Scientist: The target is the phosphocarrier protein HPr from Blastopirellula marina: MGGGRRRTYRRIDSAPRRLNRNLSVGEMTHQHATRRIVIKNQQGLHARPADAFVKLANQFQANVEIERDTLRVSGKSILDLLTLVAEQGVQLTIIADGPDAEAAADALAALVDTFVEEDEQPDTQPD

The starting design is an 83-residue minibinder: PPSEDSVDFLLEALKEQGDNAEDVEKKIEKLKELRKQYEKQLDEARKKGGDKEEIRYLERQIRFIDAFIDYLREVLEEFKEQQ

This is the structural model for those sequences.
Amino acid sequence: MGGGRRRTYRRIDSAPRRLNRNLSVGEMTHQHATRRIVIKNQQGLHARPADAFVKLANQFQANVEIERDTLRVSGKSILDLLTLVAEQGVQLTIIADGPDAEAAADALAALVDTFVEEDEQPDTQPD
Amino acid sequence: PPSEDSVDFLLEALKEQGDNAEDVEKKIEKLKELRKQYEKQLDEARKKGGDKEEIRYLERQIRFIDAFIDYLREVLEEFKEQQ
């Protein structure tokens, strides 16, 4: 599991951020937010929850990325999200950058917490 | 694939995002590369006498990837039939 696994996964530590640095001038705010989440629903991050995630993420101006291990993809692309192949129990990191990044990360983490509801069986008492 | 995911659902979601058949083909190729990485990790874990939980995890990831590739192939066929 050691070095070979790390060498197989590409880490993007610094290059894109160096090119994307903005100087803050005056009272303009730029937020950076991260949230660690765990996929708890039995079917994982399949097409329906991924679509819901993308639709919510697109309501925010912030750039949103999702990271699993060394794989980092756009949180605004359903194909990218599905490429994560995030089954039940997988830990992901939401990474948001932009004027509403804190709100975006909070909203998206809260949405992920609702995914377990698709596992809900009818729990009303038998008649 | 999960029972509430249909080929039509993903196809419509992809169209809303402006994705096309080529985009789906590229993702299938990326998934095949990811599968190879998991296969390599699985082989290494078995040779080193790795933890049974680790081996089962890697086997699950490969099965998940295979199911997703099959799902994307069905979506790709639908894209081509509608052109």

How does it sit?

Colleague: Three binder helices meet the target. On helix 1, Asp5 hydrogen-bonds to the target's His46, Phe9 rests on Ala47, Arg48 and Asp51, and Leu10 and Leu14 cover a helical patch formed by Ile78, Leu79 and Leu82. Helix 2 pairs Lys27 with the target's Asp80, while helix 3 reaches its Arg68, Val85 and Glu87. All structures and effects here are computed, with predictions judged at the interface, and none is measured.

Scientist: What do the binder substitutions Phe9Gln and Lys27Met do?

Colleague: Together they score far below the start. Gln9 only grazes the target's Arg48, giving up the ring's broad packing. Met27 lies against the target's Leu79 and Thr83 but has no charge to pair with Asp80. Either loss could matter.

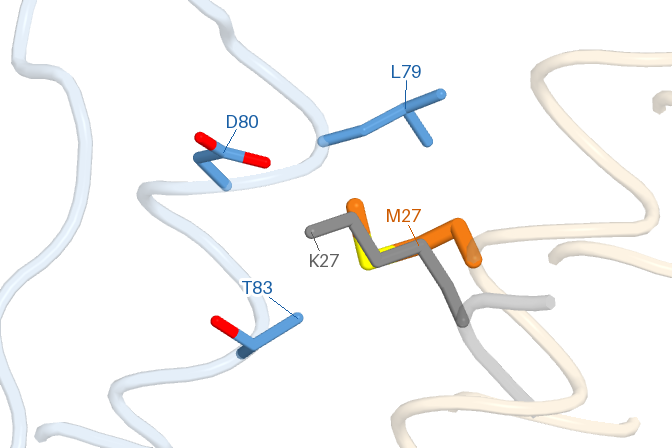
Lys27Met beside the target's Leu79, Asp80 and Thr83, with the old side chain gray, the new one orange and target residues blue. Here and below, any dashes link polar atoms that lie close in one sampled model; some don't hold up in repeat predictions, and the text doesn't count them.

Scientist: And Glu4Tyr with Asp5Tyr?

Colleague: The ranking is about the same, so the start remains the working design. The pose shifts, and Tyr5 loses the aspartate's hydrogen bonds to the target's His46, Ala47 and Arg48. Tyr4, however, packs against Gln43 and His46 and removes a negative charge near the target's Glu118. Gains and losses may cancel.

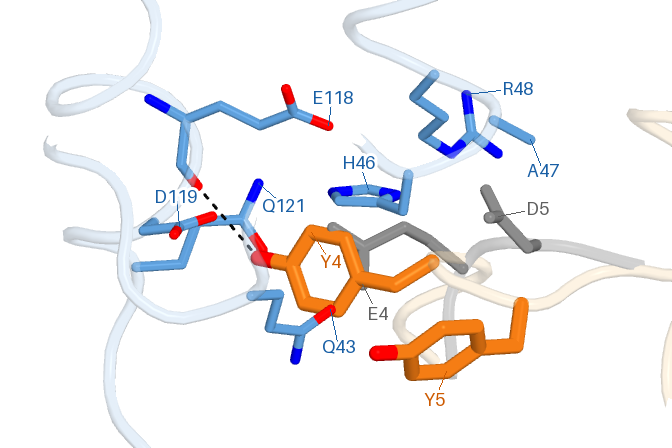
Glu4Tyr and Asp5Tyr with the target's Gln43, His46, Arg48 and Glu118.

Scientist: How about Gln17Gly and Glu54Arg?

Colleague: The predicted effect is neutral, and neither is kept. Gln17, on helix 1, hydrogen-bonds to the backbone of the target's Lys76 and Ile78. Glycine abandons those bonds, which suggests they are dispensable here. Binder position 54 has no lasting target contact with either charge.

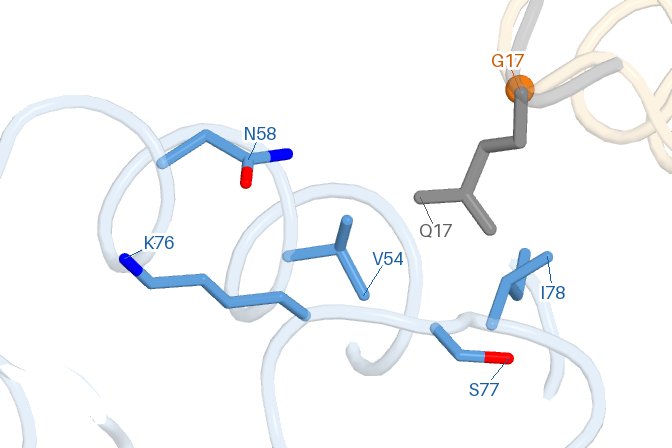
Gln17Gly near the target's Lys76, Ser77 and Ile78.

Scientist: What happens with Leu14Glu and Lys27Arg?

Colleague: They rank far lower, and the prediction finds no reliable pose. In the working design, Leu14 lies against the target's Leu79, where a carboxylate would probably be costly to bury. Arginine preserves the charge facing the target's Asp80, but its effect can't be separated out.

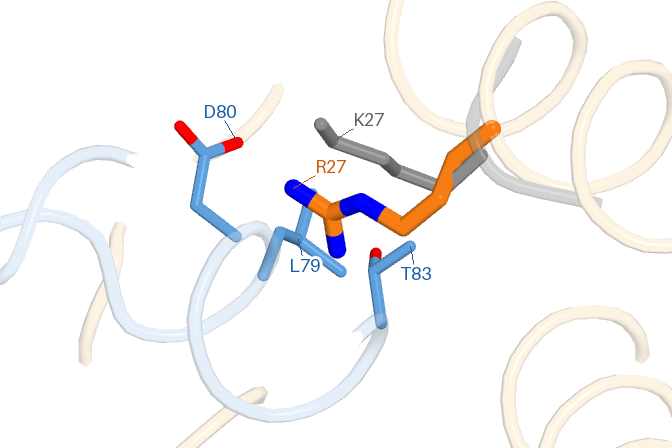
Lys27Arg laid onto the earlier pose, with the target's Leu79, Asp80 and Thr83.

Scientist: And Glu16Asp with Leu72Lys?

Colleague: The calculation strongly disfavors them, again without a dependable placement. Glu16 sits near the target's like-charged Asp51, and aspartate keeps that charge while being less suited to a helix. Leu72, on helix 3, only brushes the target's Leu79, so a lysine there might instead disturb the binder's own packing.

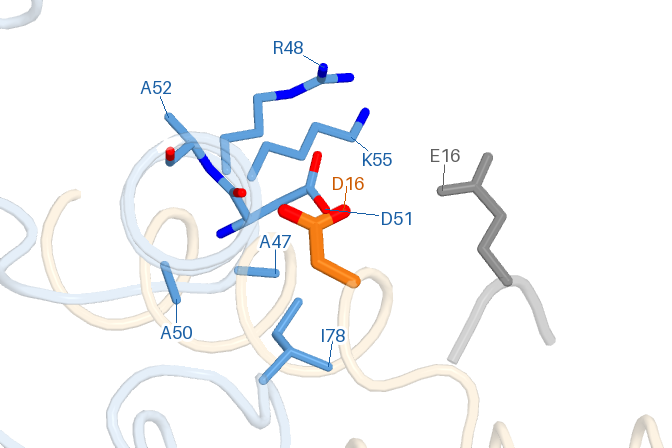
Glu16Asp laid onto the earlier pose, near the target's Asp51 and Lys55.

Scientist: What about Pro2Leu, Asp5Leu and Glu54Gln?

Colleague: The predicted effect is strongly negative. Neither leucine holds on to the target, so Pro2's packing on its Gln43 and His46 disappears along with Asp5's hydrogen bonds. Glu4 also loses its backbone bond to the target's Arg48, and position 54 stays out of contact. Unlike the tyrosine pair, these seem to offer nothing in exchange.

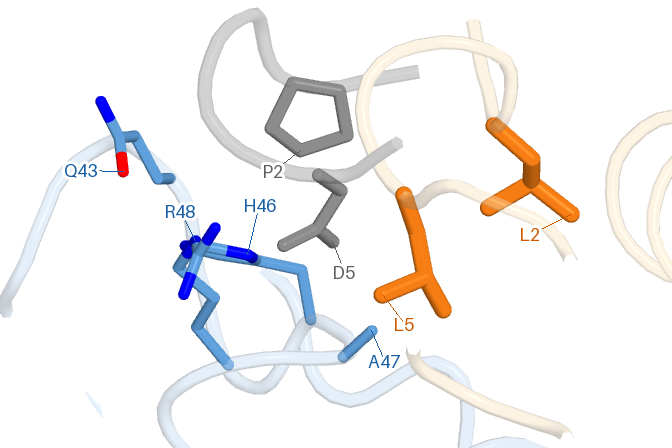
Asp5Leu and Pro2Leu with the target's Gln43, His46, Ala47 and Arg48.

Scientist: How do Lys30Phe and Asp51Ser fare?

Colleague: They score above the start, and both enter the working design. Lys30, on helix 2, has no stable target contact, whereas phenylalanine packs against the target's Leu71 and Thr83. Covering that nonpolar surface is the likely benefit. The binder's loop position 51 stays off the target, though an indirect contribution is possible.

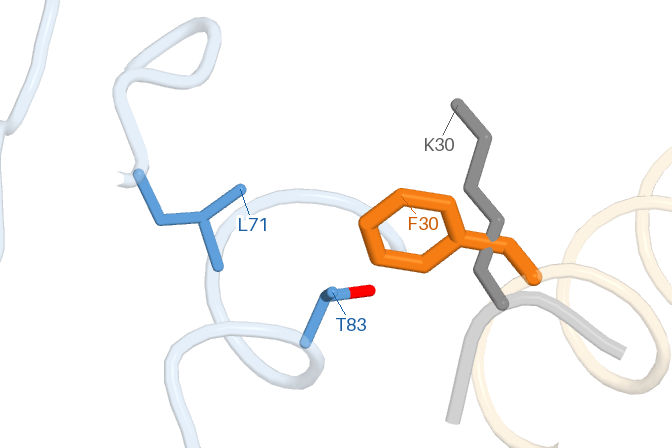
Lys30Phe with the target's Leu71 and Thr83.

Scientist: From there, what do Gln17Gly, Leu34Ile and Phe68Asn do?

Colleague: They rank level with the working design, which stays as it is. Gly17 again sheds its contacts, and Ile34 loses a faint touch on the target's Thr83. Asn68 trades the ring's packing on the target's Leu82 for glancing contacts, while the binder's Val24 settles against Leu79. A large ring at position 68 appears optional.

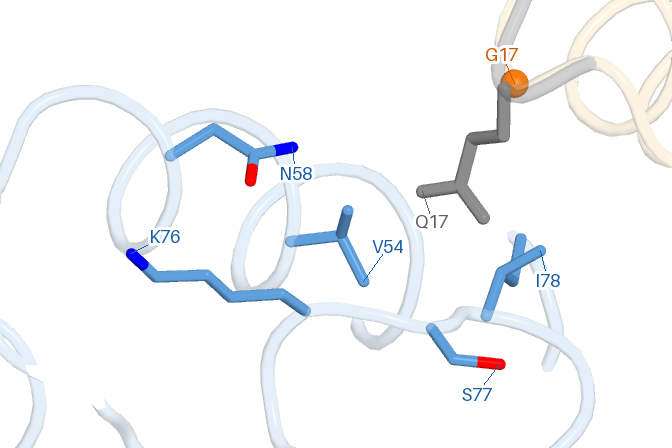
Gln17Gly with the target's Lys76, Ser77 and Ile78.

Scientist: And Phe9Leu with Tyr57Trp?

Colleague: That pair ranks worse. Leu9 still covers the target's Ala47 and Arg48 but no longer Asp51. Trp57, on helix 3, lacks tyrosine's hydroxyl and loses the hydrogen bond to the target's Arg68. A salt bridge that the working design makes between Glu16 and the target's Lys55 also goes, so several losses could contribute.

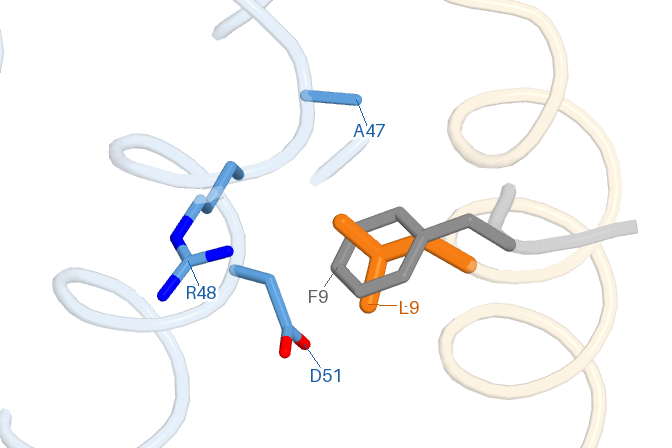
Phe9Leu with the target's Ala47, Arg48 and Asp51.

Scientist: What comes of Asp19Asn and Val24Phe?

Colleague: The variant scores far below the working design. Both positions, in the loop after helix 1 and on helix 2, only skim the target's Leu79 before and after. Farther away, Asp5 loses its hold on the target's His46 and Ala47. The local contacts don't explain so large a drop.

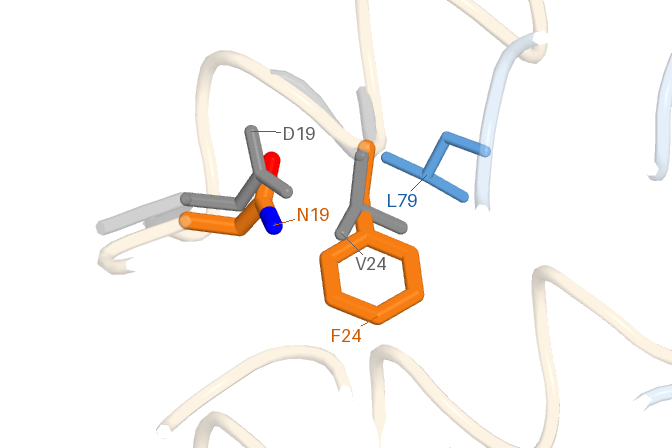
Asp19Asn and Val24Phe beside the target's Leu79.

Scientist: And Pro2Val with Tyr71Ala?

Colleague: The predicted effect is negative. Position 2 has no persistent target contact in either design. Trimming Tyr71 on helix 3 removes its packing on the target's Ala47, and Asp5 again lets go of His46 and Ala47. Weaker coverage of that corner is a plausible cause.

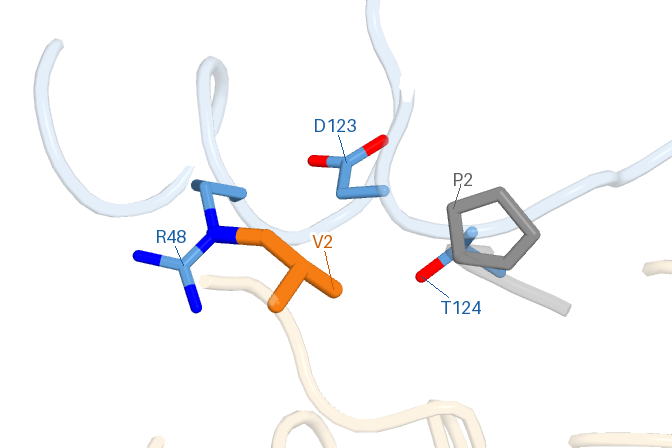
Pro2Val, with the old binder laid onto the new pose, near the target's Arg48, Asp123 and Thr124.

Scientist: How about Phe9Tyr, Leu14Lys and Glu16Met?

Colleague: They rank far worse, with no trustworthy pose. Lys14 would put a charge against the target's Leu79, Met16 cannot form the salt bridge to Lys55, and Tyr9 adds a hydroxyl to a well-packed ring. Both charges tried at position 14 accompany a lost pose, hinting that it needs a nonpolar side chain.

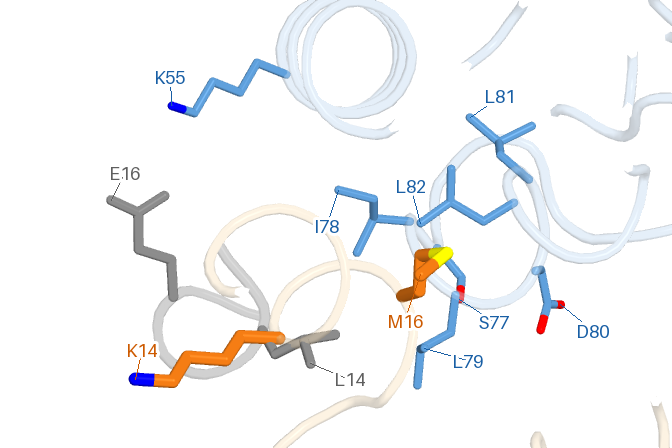
Glu16Met and Leu14Lys laid onto the earlier pose, with the target's Lys55, Ile78 and Leu79.

Scientist: What do Glu4Pro and Phe64Met give?

Colleague: The calculation favors them, and both are carried forward. Met64, on helix 3, packs against the target's Val85 and Glu87 as phenylalanine does, and its flexibility may suit that loop. Pro4 makes only a light touch on the target's Gln43, but proline often suits the start of a helix. Next door, Asp5 gains a salt bridge with the target's Arg48, while Tyr71 leaves Ala47. Neither substitution can take sole credit.

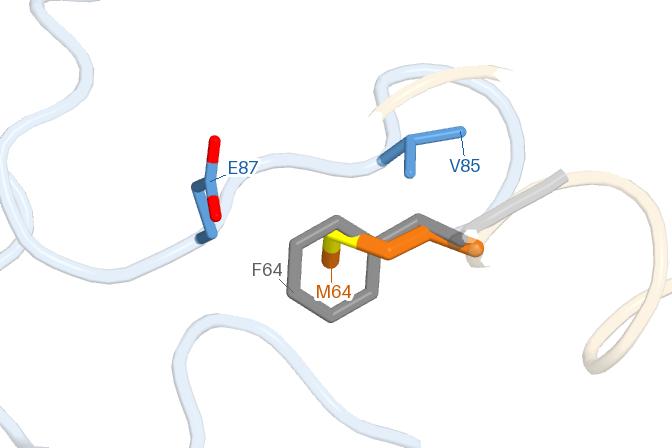
Phe64Met with the target's Val85 and Glu87.

Scientist: And Val24Leu with Lys27Trp?

Colleague: They rank much lower than the working design. Leu24 packs more fully on the target's Leu79, and Trp27 covers Leu79 and Thr83, but the salt bridge to Asp80 is gone. The binder's Phe68 also slides from the target's Leu82 to Val85. As with Met27, extra nonpolar contact may be a poor trade for the charge pair.

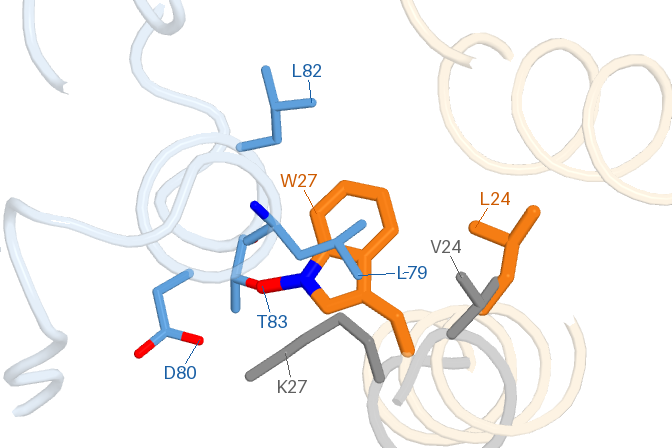
Lys27Trp and Val24Leu with the target's Leu79, Asp80, Leu82 and Thr83.

Scientist: What about Ser6Glu, Phe68Ile and Phe79Met?

Colleague: The predicted effect is positive, and all three join the working design. Ser6, on helix 1, has no firm target contact, but the longer, negative glutamate forms a salt bridge with the target's Arg48. Ile68 packs on the target's Val85 in place of Leu82, and the binder's position 79 stays off the interface. Tyr71 regains the target's Ala47, while Asp5 releases His46 and Ala47. The new charge pair may well help, though it isn't isolated.

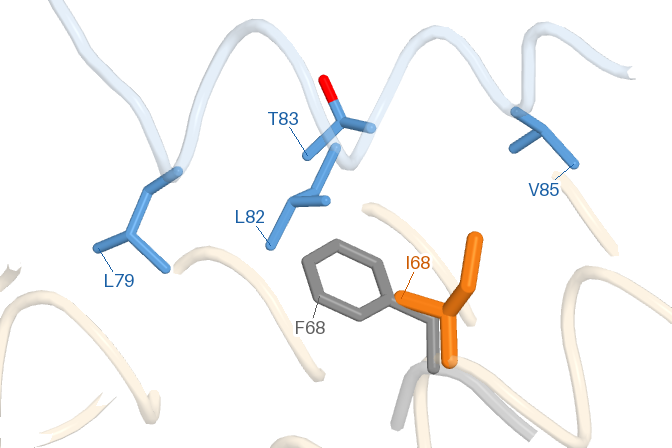
Phe68Ile with the target's Leu79, Leu82, Thr83 and Val85.

Scientist: How do Asp5Trp, Phe9Trp and Ile68Ser compare?

Colleague: They score far below it. Trp5 finds no lasting contact, and Trp9 packs only on the target's Arg48, leaving Ala47 and Asp51. Glu6 loses its salt bridge, and Ser68 merely brushes the target's Leu82 and Val85. Since polar Asn68 is tolerated in an earlier round, the disruption around Arg48 seems the likelier cause.

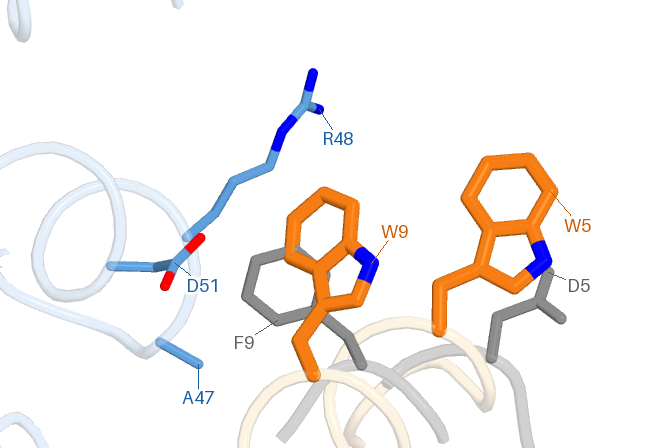
Phe9Trp and Asp5Trp with the target's Ala47, Arg48 and Asp51.

Scientist: And Gln17Ala, Leu34Ile and Asp43Ala?

Colleague: These are heavily disfavored by the calculation, which settles on no clear pose. Ala17 cannot make glutamine's hydrogen bonds to the target's backbone, yet Gly17 and Ile34 both appear in neutral rounds. Asp43, on helix 2, has no regular target contact. The contacts leave this result unexplained.

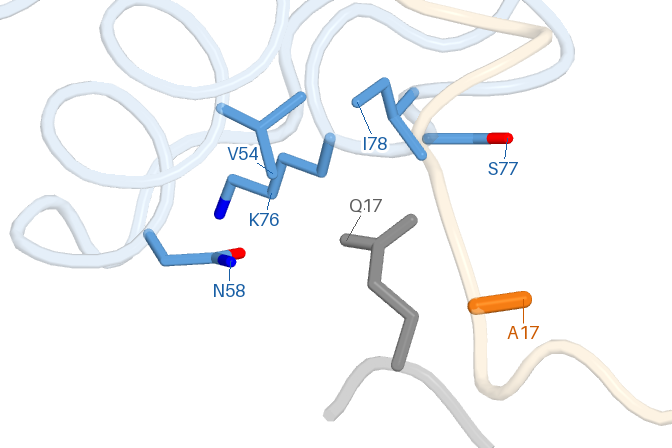
Gln17Ala laid onto the earlier pose, near the target's Lys76, Ser77 and Ile78.

Scientist: What happens with Ala13Leu and Leu72Ala?

Colleague: The pair ranks lower. Leu13, on helix 1, packs against the target's Asp51 and Ile78, which alanine only grazes, but nearby Glu16 loses its salt bridge to Lys55. Ala72 gives up a faint contact with the target's Leu79. Crowding at position 13 or looser binder packing at 72 could be responsible.

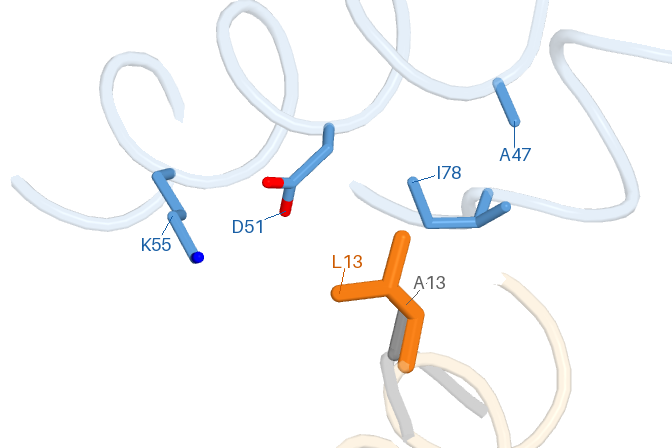
Ala13Leu with the target's Ala47, Asp51, Lys55 and Ile78.

Scientist: Which design is best overall?

Colleague: The one carrying Glu4Pro, Ser6Glu, Lys30Phe, Asp51Ser, Phe64Met, Phe68Ile and Phe79Met. It ranks far higher than the start, with a confidently predicted interface.

Its sequence is: PPSPDEVDFLLEALKEQGDNAEDVEKKIEFLKELRKQYEKQLDEARKKGGSKEEIRYLERQIRMIDAIIDYLREVLEEMKEQQ

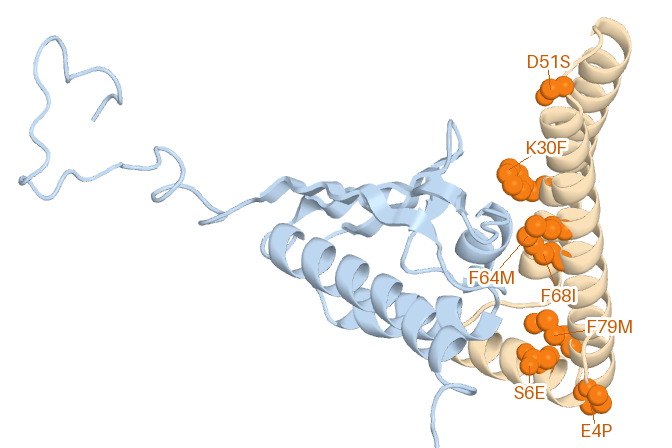
The whole final complex, with the target pale blue, the binder pale orange and side chains that differ from the start as orange spheres.

Scientist: So what does this target want from a binder?

Colleague: The predictions favor a nonpolar center ringed by matched charges. Binder leucines at 10 and 14 cover the target's Ile78, Leu79 and Leu82, while Phe9 spans its Ala47, Arg48 and Asp51. An aromatic ring at binder position 30 reaches the target's Leu71 and Thr83, and medium-sized nonpolar side chains at 64, 65 and 68 meet its Val85.

Around them, the favored design pairs Glu6 with the target's Arg48, Glu16 with Lys55, Lys27 with Asp80 and Arg60 with Glu87. Its Tyr57 and Gln61 hydrogen-bond to the target's Arg68.

The calculation disfavors variants that put a charge at binder position 14, replace Phe9, Lys27 or Leu72, or enlarge Val24. Those substitutions always come with others, so the warnings apply most firmly to the combinations tried. Added bulk looks most useful where it covers free nonpolar surface and leaves the existing salt bridges intact.